# A nanobody against a RelE/StbE family toxin

The site on this RelE/StbE family addiction module toxin poses a problem of mixed chemistry. Aromatic and aliphatic side chains lie among acidic ones, on a mostly helical surface with some strand alongside. Covering nonpolar groups is generally favorable, while covering a carboxylate costs hydration energy unless it gains a polar partner. A binder has to manage both at once.

Target sequence: MFSKKYRLSYLPLFYEDLDEKVTYIAEKLKNPKAANDLLDKVESAIMERLPVAESFEPYHSVRERRYSYYRIYVDNYIIYYVVIDDDPNDLVMEVRRFLYNGQNRDNMV

Starting nanobody (VHH): QVQLQESGGGSVQAGGSLTLSCAASGYNFRLQVVGWFRQAPGKENEGVAAIRPLGGSTTYADSVKGRFTISRDNAKDTVYLRMNSLKPEDTAIYYCASTKGYRGSASQYEYWGQGTQVTVSS

The predicted pose of the binder on its target:
């Protein structure tokens, strides 16, 4: 119990969300250094959360959901993930979305 | 656009070790799945190992499990294949390839390196 281990998984849509934001910074804002810095922050934030995936307050949306959503704040963005615990021997931290803070997020998660 | 360059190939005695490198350019390489493939003379191209971005999973062909290790260093835009306990049947041209982060099959890889020869003598 005290040493829960989560397997890390990503939805394709998370990679698409992140790629969109990083590409915008690198190409439209012409700031590839900031794009790389964001990638470093995102990776670090996910890896730091992984061993403690359920230790934070769940995010409650207006939509009915099978799994509790959790949030990680990175700059002006939010990483959304769920913990899939259907099999107690295979707990999954599934990273789902990477959205701007201030977007209408309830319809997207 | 991703450009890939392999290095680290060479000749080694059976039981030896080699480490291959796949260097890339571009900020979006860190968001791609990177795979190592090999082709021996007269044989079809086969997948050897793959690594997903952002601390994602690694996969290995059964023939190399326990002997080969794939890893990535995002600061250097480089993926490595450490090959231990090499056998003559590991002799092949090794290619690195990459594609978008949720893909993994050989038919889905978009970018390919030129290849590096690995020769394992008995």
């Amino acid at each position: 119990m005290f040493s829960k281990k989560y397997r890390l998984s990503y939805l394709p849509l998370f990679y698409e969300d992140l790629d969109e934001k990083v590409t915008y910074i690198a190409e439209k804002l012409k700031n590839p250094k900031a794009a790389n810095d964001l990638l470093d922050k995102v990776e670090s934030a996910i890896m730091e959360r992984l061993p403690v995936a359920e230790s934070f307050e769940p995010y409650h949306s207006v939509r009915e959901r099978r799994y509790s959503y959790y949030r990680i704040y990175v700059d002006n963005y939010i990483i959304y993930y769920v913990v899939i615990d259907d099999d107690p021997n295979d707990l999954v931290m599934e990273v789902r979305r990477f959205l701007y803070n201030g977007q209408n997020r309830d319809n997207m998660v | 656009q991703v450009q890939l360059q392999e290095s680290g190939g060479g000749s080694v005695q059976a039981g030896g070790s080699l480490t291959l490198s796949c260097a890339a350019s571009g900020y979006n390489f860190r968001l791609q799945v990177v795979g190592w493939f090999r082709q021996a003379p007269g044989k079809e191209n086969e997948g050897v190992a793959a690594i997903r971005p952002l601390g994602g999973s690694t996969t290995y062909a059964d023939s190399v499990k326990g002997r080969f290790t794939i890893s990535r260093d995002n600061a250097k835009d480089t993926v490595y294949l450490r090959m231990n306990s090499l056998k003559p049947e590991d002799t092949a041209i090794y290619y690195c390839a990459s594609t978008k982060g949720y893909r993994g099959s050989a038919s889905q890889y978009e970018y390919w390196g030129q290849g590096t020869q690995v020769t394992v003598s008995s």

Residues are numbered sequentially along each chain, without an antibody numbering scheme. All structures here are computed, so every effect on binding is a prediction and none is a measurement.

In the starting model, the binder's CDR1 lies along the target's helices, with Tyr27 against target Val22, Thr23 and Ala26 and hydrogen-bonded to Glu27. CDR2 reaches target Tyr10 and Tyr15, CDR3 meets Pro12 and Tyr15, and framework Asn74 hydrogen-bonds to target Glu43. Each round tests one binder mutation against the incumbent, the best design up to that point.

## CDR1 and CDR2 across the helices and strands

Round 1 makes p.Pro53Ala in CDR2, and the design ranks far worse. In the incumbent, the proline ring rests against target Tyr15, whereas the variant cannot be placed reliably on the target. Alanine offers less nonpolar surface and frees a backbone angle that proline restrains, and either change could contribute.

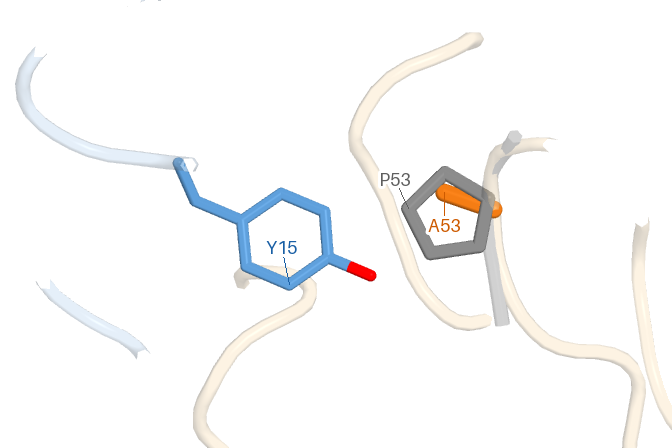
Close-up of p.Pro53Ala beside target Tyr15, with the old side chain gray, the new one orange and target residues blue. These views use one predicted model apiece and draw its polar contacts as dashes; the text counts only contacts that most of the models share.

With p.Leu31Asp in CDR1, round 2 gives a large decrease in predicted affinity. Binder Leu31 lies against target Leu18, Asp19 and Leu39, and the variant finds no dependable binding position. A carboxylate would be poorly solvated between those leucines and probably repelled by Asp19.

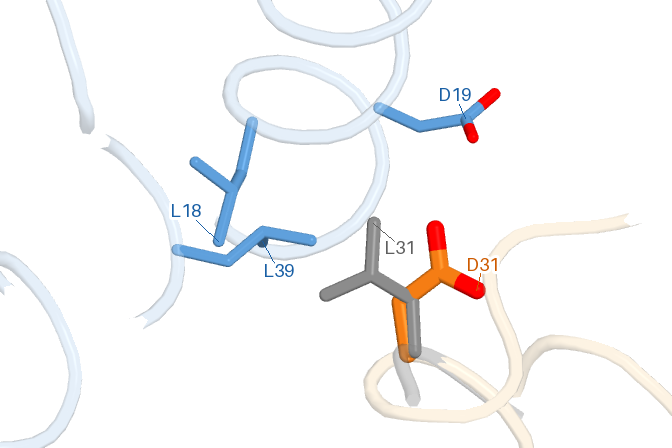
p.Leu31Asp laid onto the earlier pose, with target Leu18, Asp19 and Leu39.

Round 3 introduces p.Gly56Leu in CDR2, and the modelled interaction gets much weaker. The glycine only grazes target Tyr10, and with leucine the complex is too uncertain to interpret. So slight a contact does not explain the loss, though the loop may need glycine's small size or backbone freedom.

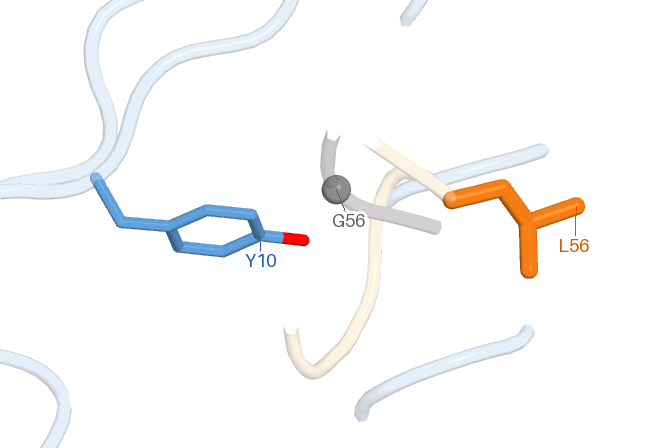
p.Gly56Leu laid onto the earlier pose, near target Tyr10.

In round 4, p.Gly55Leu in CDR2 ranks better. Glycine has only glancing contact with target Leu8, Glu43 and Met47, while leucine settles against all of them, and neighboring binder Leu54 gives up its contact with Glu43. The likely benefit is that a hydrophobic side chain now covers the nonpolar surface of Leu8 and Met47. This variant becomes the incumbent.

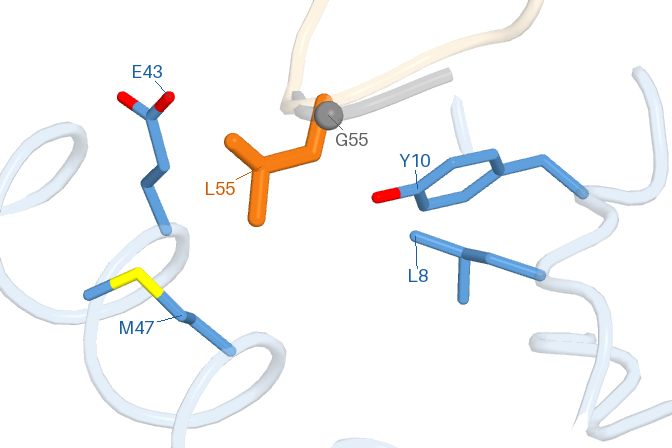
p.Gly55Leu among target Leu8, Tyr10, Glu43 and Met47.

## The Tyr15 region and the helical face

Round 5 tests p.Tyr102Leu in CDR3, and predicted affinity decreases sharply. The binder's tyrosine spreads over target Pro12, Tyr15 and Glu16, but the leucine variant has no credible docked arrangement. Keeping a hydrophobic side chain is not sufficient here, perhaps because branched leucine fits this surface differently from a flat ring.

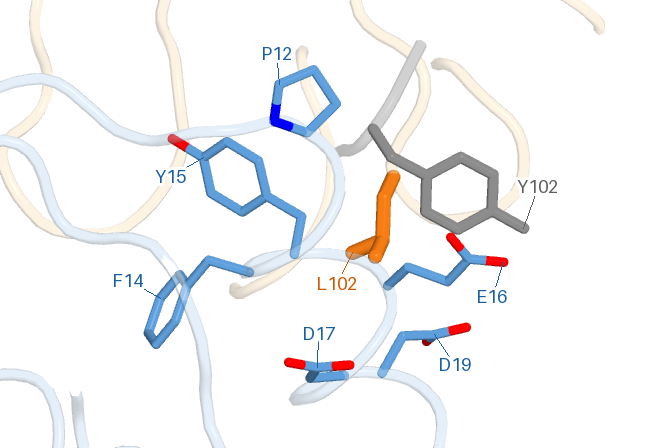
p.Tyr102Leu laid onto the earlier pose, with target Pro12, Phe14, Tyr15, Glu16, Asp17 and Asp19.

The CDR2 mutation in round 6, p.Pro53Val, ranks worse. In the incumbent, Pro53 both leans on target Tyr15 and hydrogen-bonds to it through the backbone. Valine keeps no persistent contact, and the binder moves, losing the salt bridge from its Arg30 to target Glu43 and the packing of its Leu54 against target Tyr10. These wider losses suggest that proline helps position the loop.

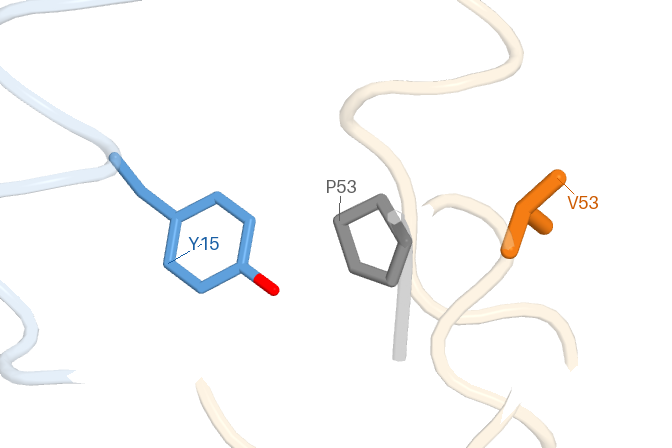
p.Pro53Val beside target Tyr15.

For round 7 the mutation is p.Leu31Phe in CDR1, and the modelled interaction gets weaker. The binder adopts another pose, in which phenylalanine touches target Tyr10, Leu18 and Glu43, where leucine touched Leu18, Asp19 and Leu39. The ring retains nonpolar character but may be too bulky for the original fit.

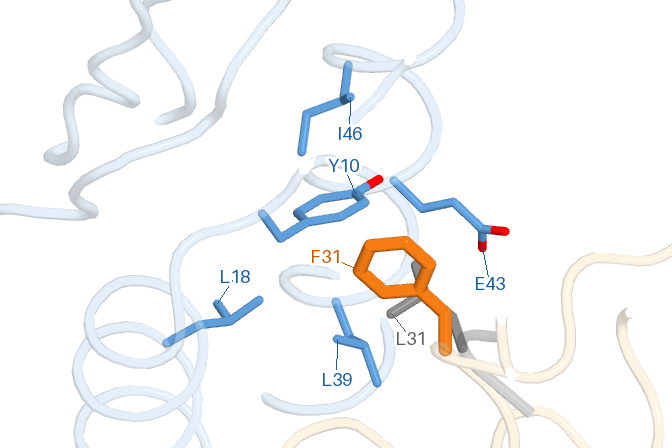
p.Leu31Phe with the old binder laid onto the new pose, showing target Tyr10, Leu18, Leu39, Glu43 and Ile46.

Round 8 brings p.Pro53Asn to CDR2, with a steep decrease in predicted affinity. Proline's ring contact and backbone hydrogen bond with target Tyr15 give way to an unresolved complex. Asparagine can form hydrogen bonds of its own, but it supplies neither the nonpolar ring nor its rigidity.

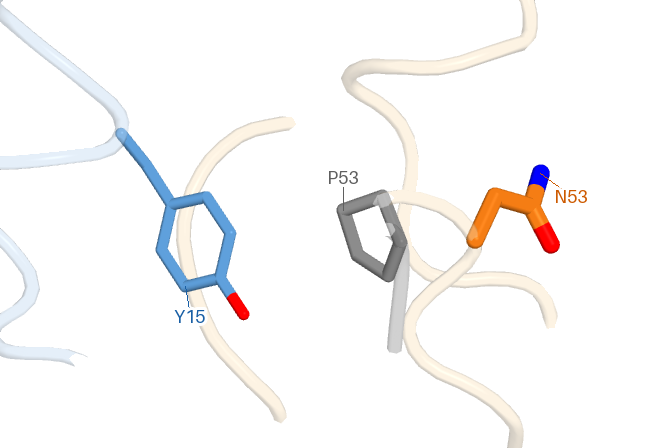
p.Pro53Asn laid onto the earlier pose, beside target Tyr15.

In round 9, p.Pro53Ile at the same position ranks far worse. Isoleucine has ample nonpolar surface to offer target Tyr15, yet the variant takes up no well-defined position. Since small, polar and branched hydrophobic replacements all fall short, the contact with Tyr15 probably depends on proline's particular shape and backbone restraint.

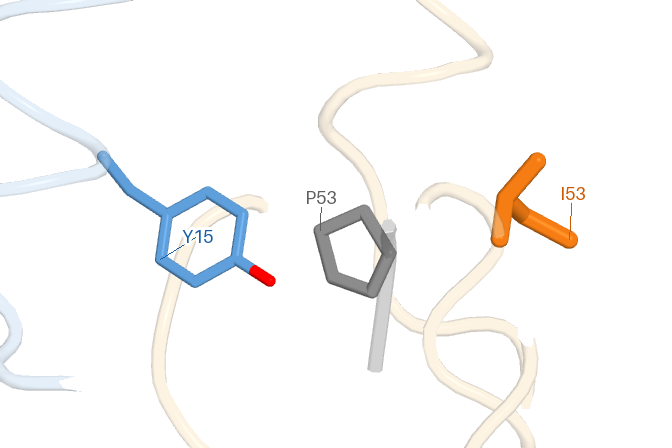
p.Pro53Ile next to target Tyr15.

Round 10 places p.Leu31Ser in CDR1, and the modelled interaction gets far weaker. Leucine's fit against target Leu18, Asp19 and Leu39 is replaced by an uncertain placement of the whole binder. Serine is uncharged, so repulsion cannot be the only problem at this position. It is probably too short and polar to cover the target leucines.

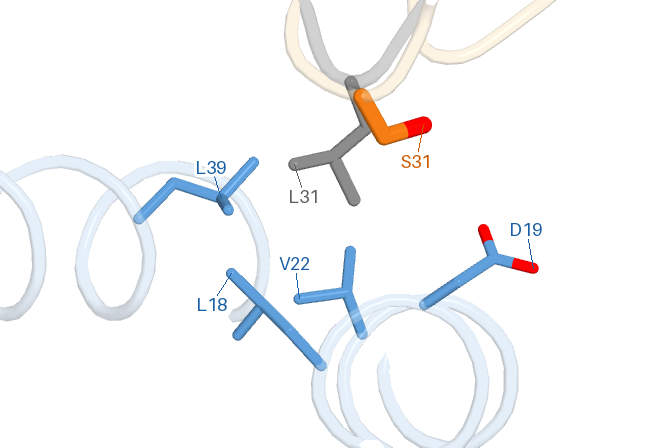
p.Leu31Ser laid onto the earlier pose, with target Leu18, Asp19, Val22 and Leu39.

With p.Tyr102Asp in CDR3, round 11 leaves predicted affinity about unchanged. Aspartate holds no lasting contact with the target, in place of tyrosine's contacts with Pro12, Tyr15 and Glu16. The contacts do not explain why this is tolerated when leucine is not, and the result cautions against treating the aromatic ring as essential. The incumbent keeps Tyr102.

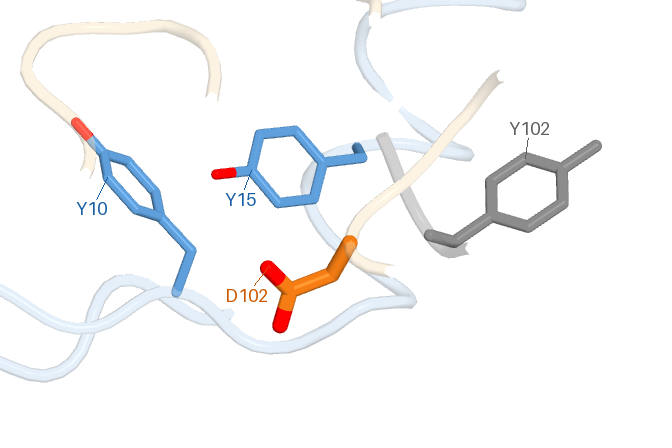
p.Tyr102Asp with the old binder laid onto the new pose, showing target Tyr10 and Tyr15.

## The acidic rim and the hydrophobic center

Round 12 makes p.Arg30Gly in CDR1, and the design ranks far worse. The binder's arginine lies along target Leu39 and forms salt bridges with Asp40 and Glu43, while the glycine variant yields no trustworthy complex. Arginine suits this helix because its aliphatic stem can cover leucine while its charged tip reaches the acids. Glycine removes both features and loosens the backbone, so their contributions cannot be separated.

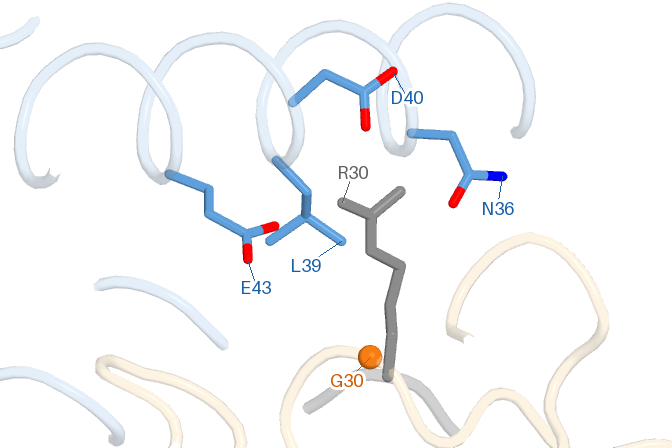
p.Arg30Gly laid onto the earlier pose, with target Asn36, Leu39, Asp40 and Glu43.

In round 13, p.Leu54Gly in CDR2 greatly decreases predicted affinity. Binder Leu54 nestles among target Tyr10, Phe14 and Tyr15, and its backbone hydrogen-bonds to Tyr10. With glycine, the binder's location is unclear. That hydrogen bond remains chemically possible, which points to lost aromatic packing or added loop flexibility as the cause.

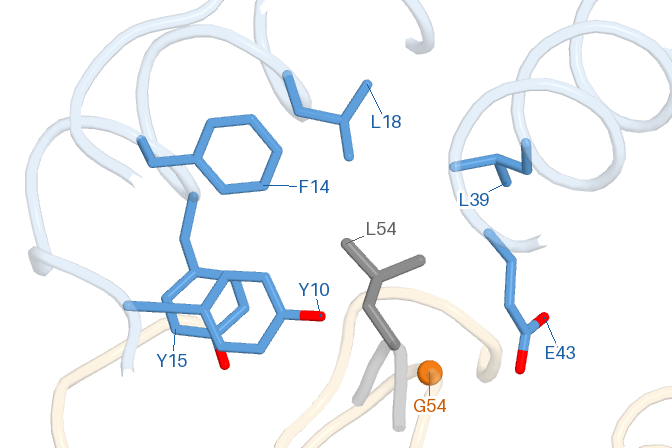
p.Leu54Gly laid onto the earlier pose, with target Tyr10, Phe14, Tyr15, Leu18, Leu39 and Glu43.

Round 14 tests p.Leu31Arg in CDR1, and the modelled interaction gets much weaker. Arginine could in principle pair with target Asp19, but no convincing complex emerges. The incumbent's leucine also touches target Leu18 and Leu39, and that nonpolar setting seems to matter more than the nearby charge.

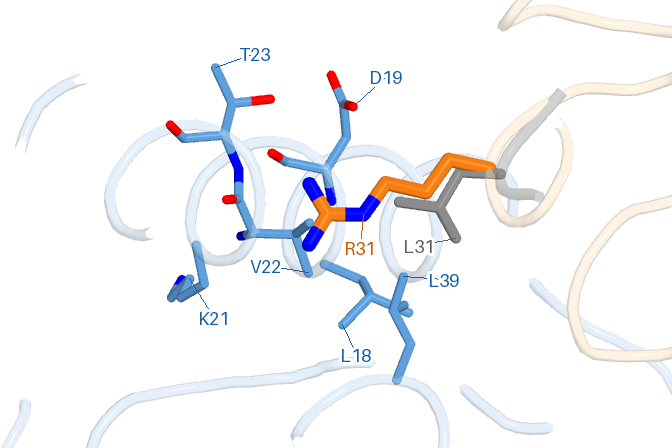
p.Leu31Arg laid onto the earlier pose, with target Leu18, Asp19, Lys21, Val22, Thr23 and Leu39.

Round 15 puts p.Leu31Pro into the same loop, and it ranks far worse. The variant fails to settle on the target. Proline is nonpolar, but it lacks leucine's reach toward target Leu18 and Leu39 and may distort CDR1. Together, the replacements at this position suggest a need for both hydrophobicity and a leucine-like shape.

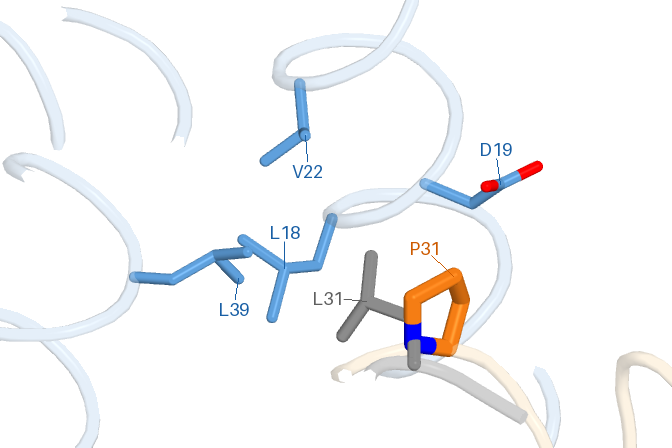
p.Leu31Pro laid onto the earlier pose, with target Leu18, Asp19, Val22 and Leu39.

## CDR3 beside Glu16 and Asp19

In round 16, p.Gly101Ser in CDR3 greatly increases predicted affinity. Glycine just brushes target Tyr15, and serine makes no consistent target contact, so the effect appears indirect. Binder Lys100 now lies against target Asp19, and binder Arg103 gains a salt bridge with target Glu16. In CDR2, Leu54 regains contact with target Glu43 as Leu55 loses it.

Serine restricts the backbone more than glycine does, and may favor a loop shape that presents the basic neighbors to the acidic helix. The new incumbent carries this mutation together with p.Gly55Leu.

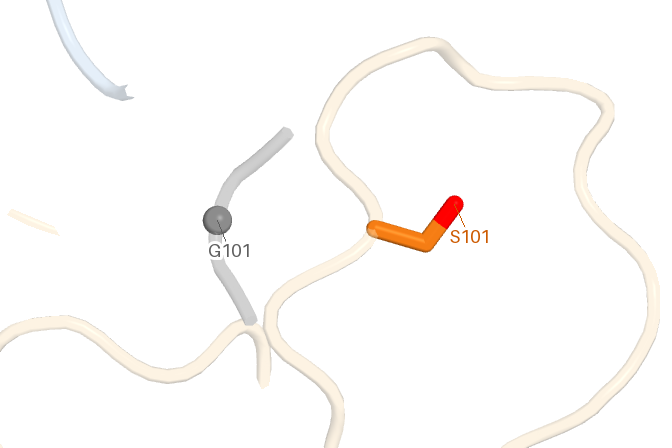
p.Gly101Ser with the old binder laid onto the new pose, where no target residue is near enough to be drawn.

Round 17 introduces p.Tyr102Arg in CDR3, and the modelled interaction gets far weaker. Arginine keeps tyrosine's contact with target Tyr15 but not those with Pro12 and Glu16. Binder Lys100 leaves Asp19, Arg103 loses its salt bridge to Glu16, and Leu31 slips off Val22. Added contacts from binder Tyr27, Leu54 and Leu55, to target Thr23, Tyr15 and Leu8 respectively, do not compensate. The extra positive charge may disturb a loop whose basic residues are already well placed.

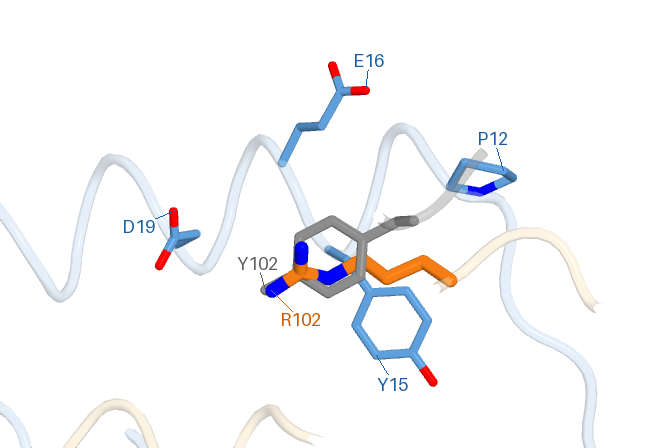
p.Tyr102Arg with target Pro12, Tyr15, Glu16 and Asp19.

## The complete interface

The best design overall comes from round 16 and combines p.Gly55Leu with p.Gly101Ser. It ranks far better than the starting nanobody, although its predicted interface is only moderately confident.

Final sequence: QVQLQESGGGSVQAGGSLTLSCAASGYNFRLQVVGWFRQAPGKENEGVAAIRPLLGSTTYADSVKGRFTISRDNAKDTVYLRMNSLKPEDTAIYYCASTKSYRGSASQYEYWGQGTQVTVSS

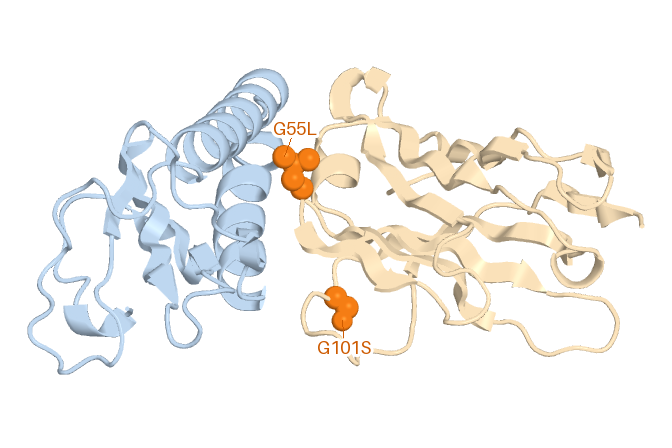
The whole final complex, with the target pale blue, the binder pale orange and the side chains that differ from the start shown as orange spheres.

The predictions favor closely fitted nonpolar side chains at the center of this site. Binder Leu31 covers target Leu18, Val22 and Leu39, and binder Leu54 meets target Tyr10 and Phe14. Proline is preferred at position 53, against target Tyr15, and leucine improves on glycine at 55, where the final model retains its contact with target Met47.

Around that center, the models favor long basic side chains aimed at the target's acids: Arg30 at Asp40 and Glu43, Lys100 at Asp19, and Arg103 at Glu16. Of these, only Arg30 is tested directly. Serine at 101 appears to support the CDR3 pairings without a lasting contact of its own. Binder Tyr27 and Arg52 also contribute contacts, to target Val22, Ala26 and Glu27 and to Tyr15 respectively, but remain untested.

The predictions argue against charged, small polar, aromatic or proline replacements at binder position 31, against replacing Pro53, and against glycine at 30 or 54. They also disfavor leucine at 56, and leucine or arginine at 102, where tyrosine is retained and aspartate ranks about level in the earlier background. A nearby acid or hydrophobic patch is not enough to justify a mutation, since the favored side chains also appear to suit the shape of their loop.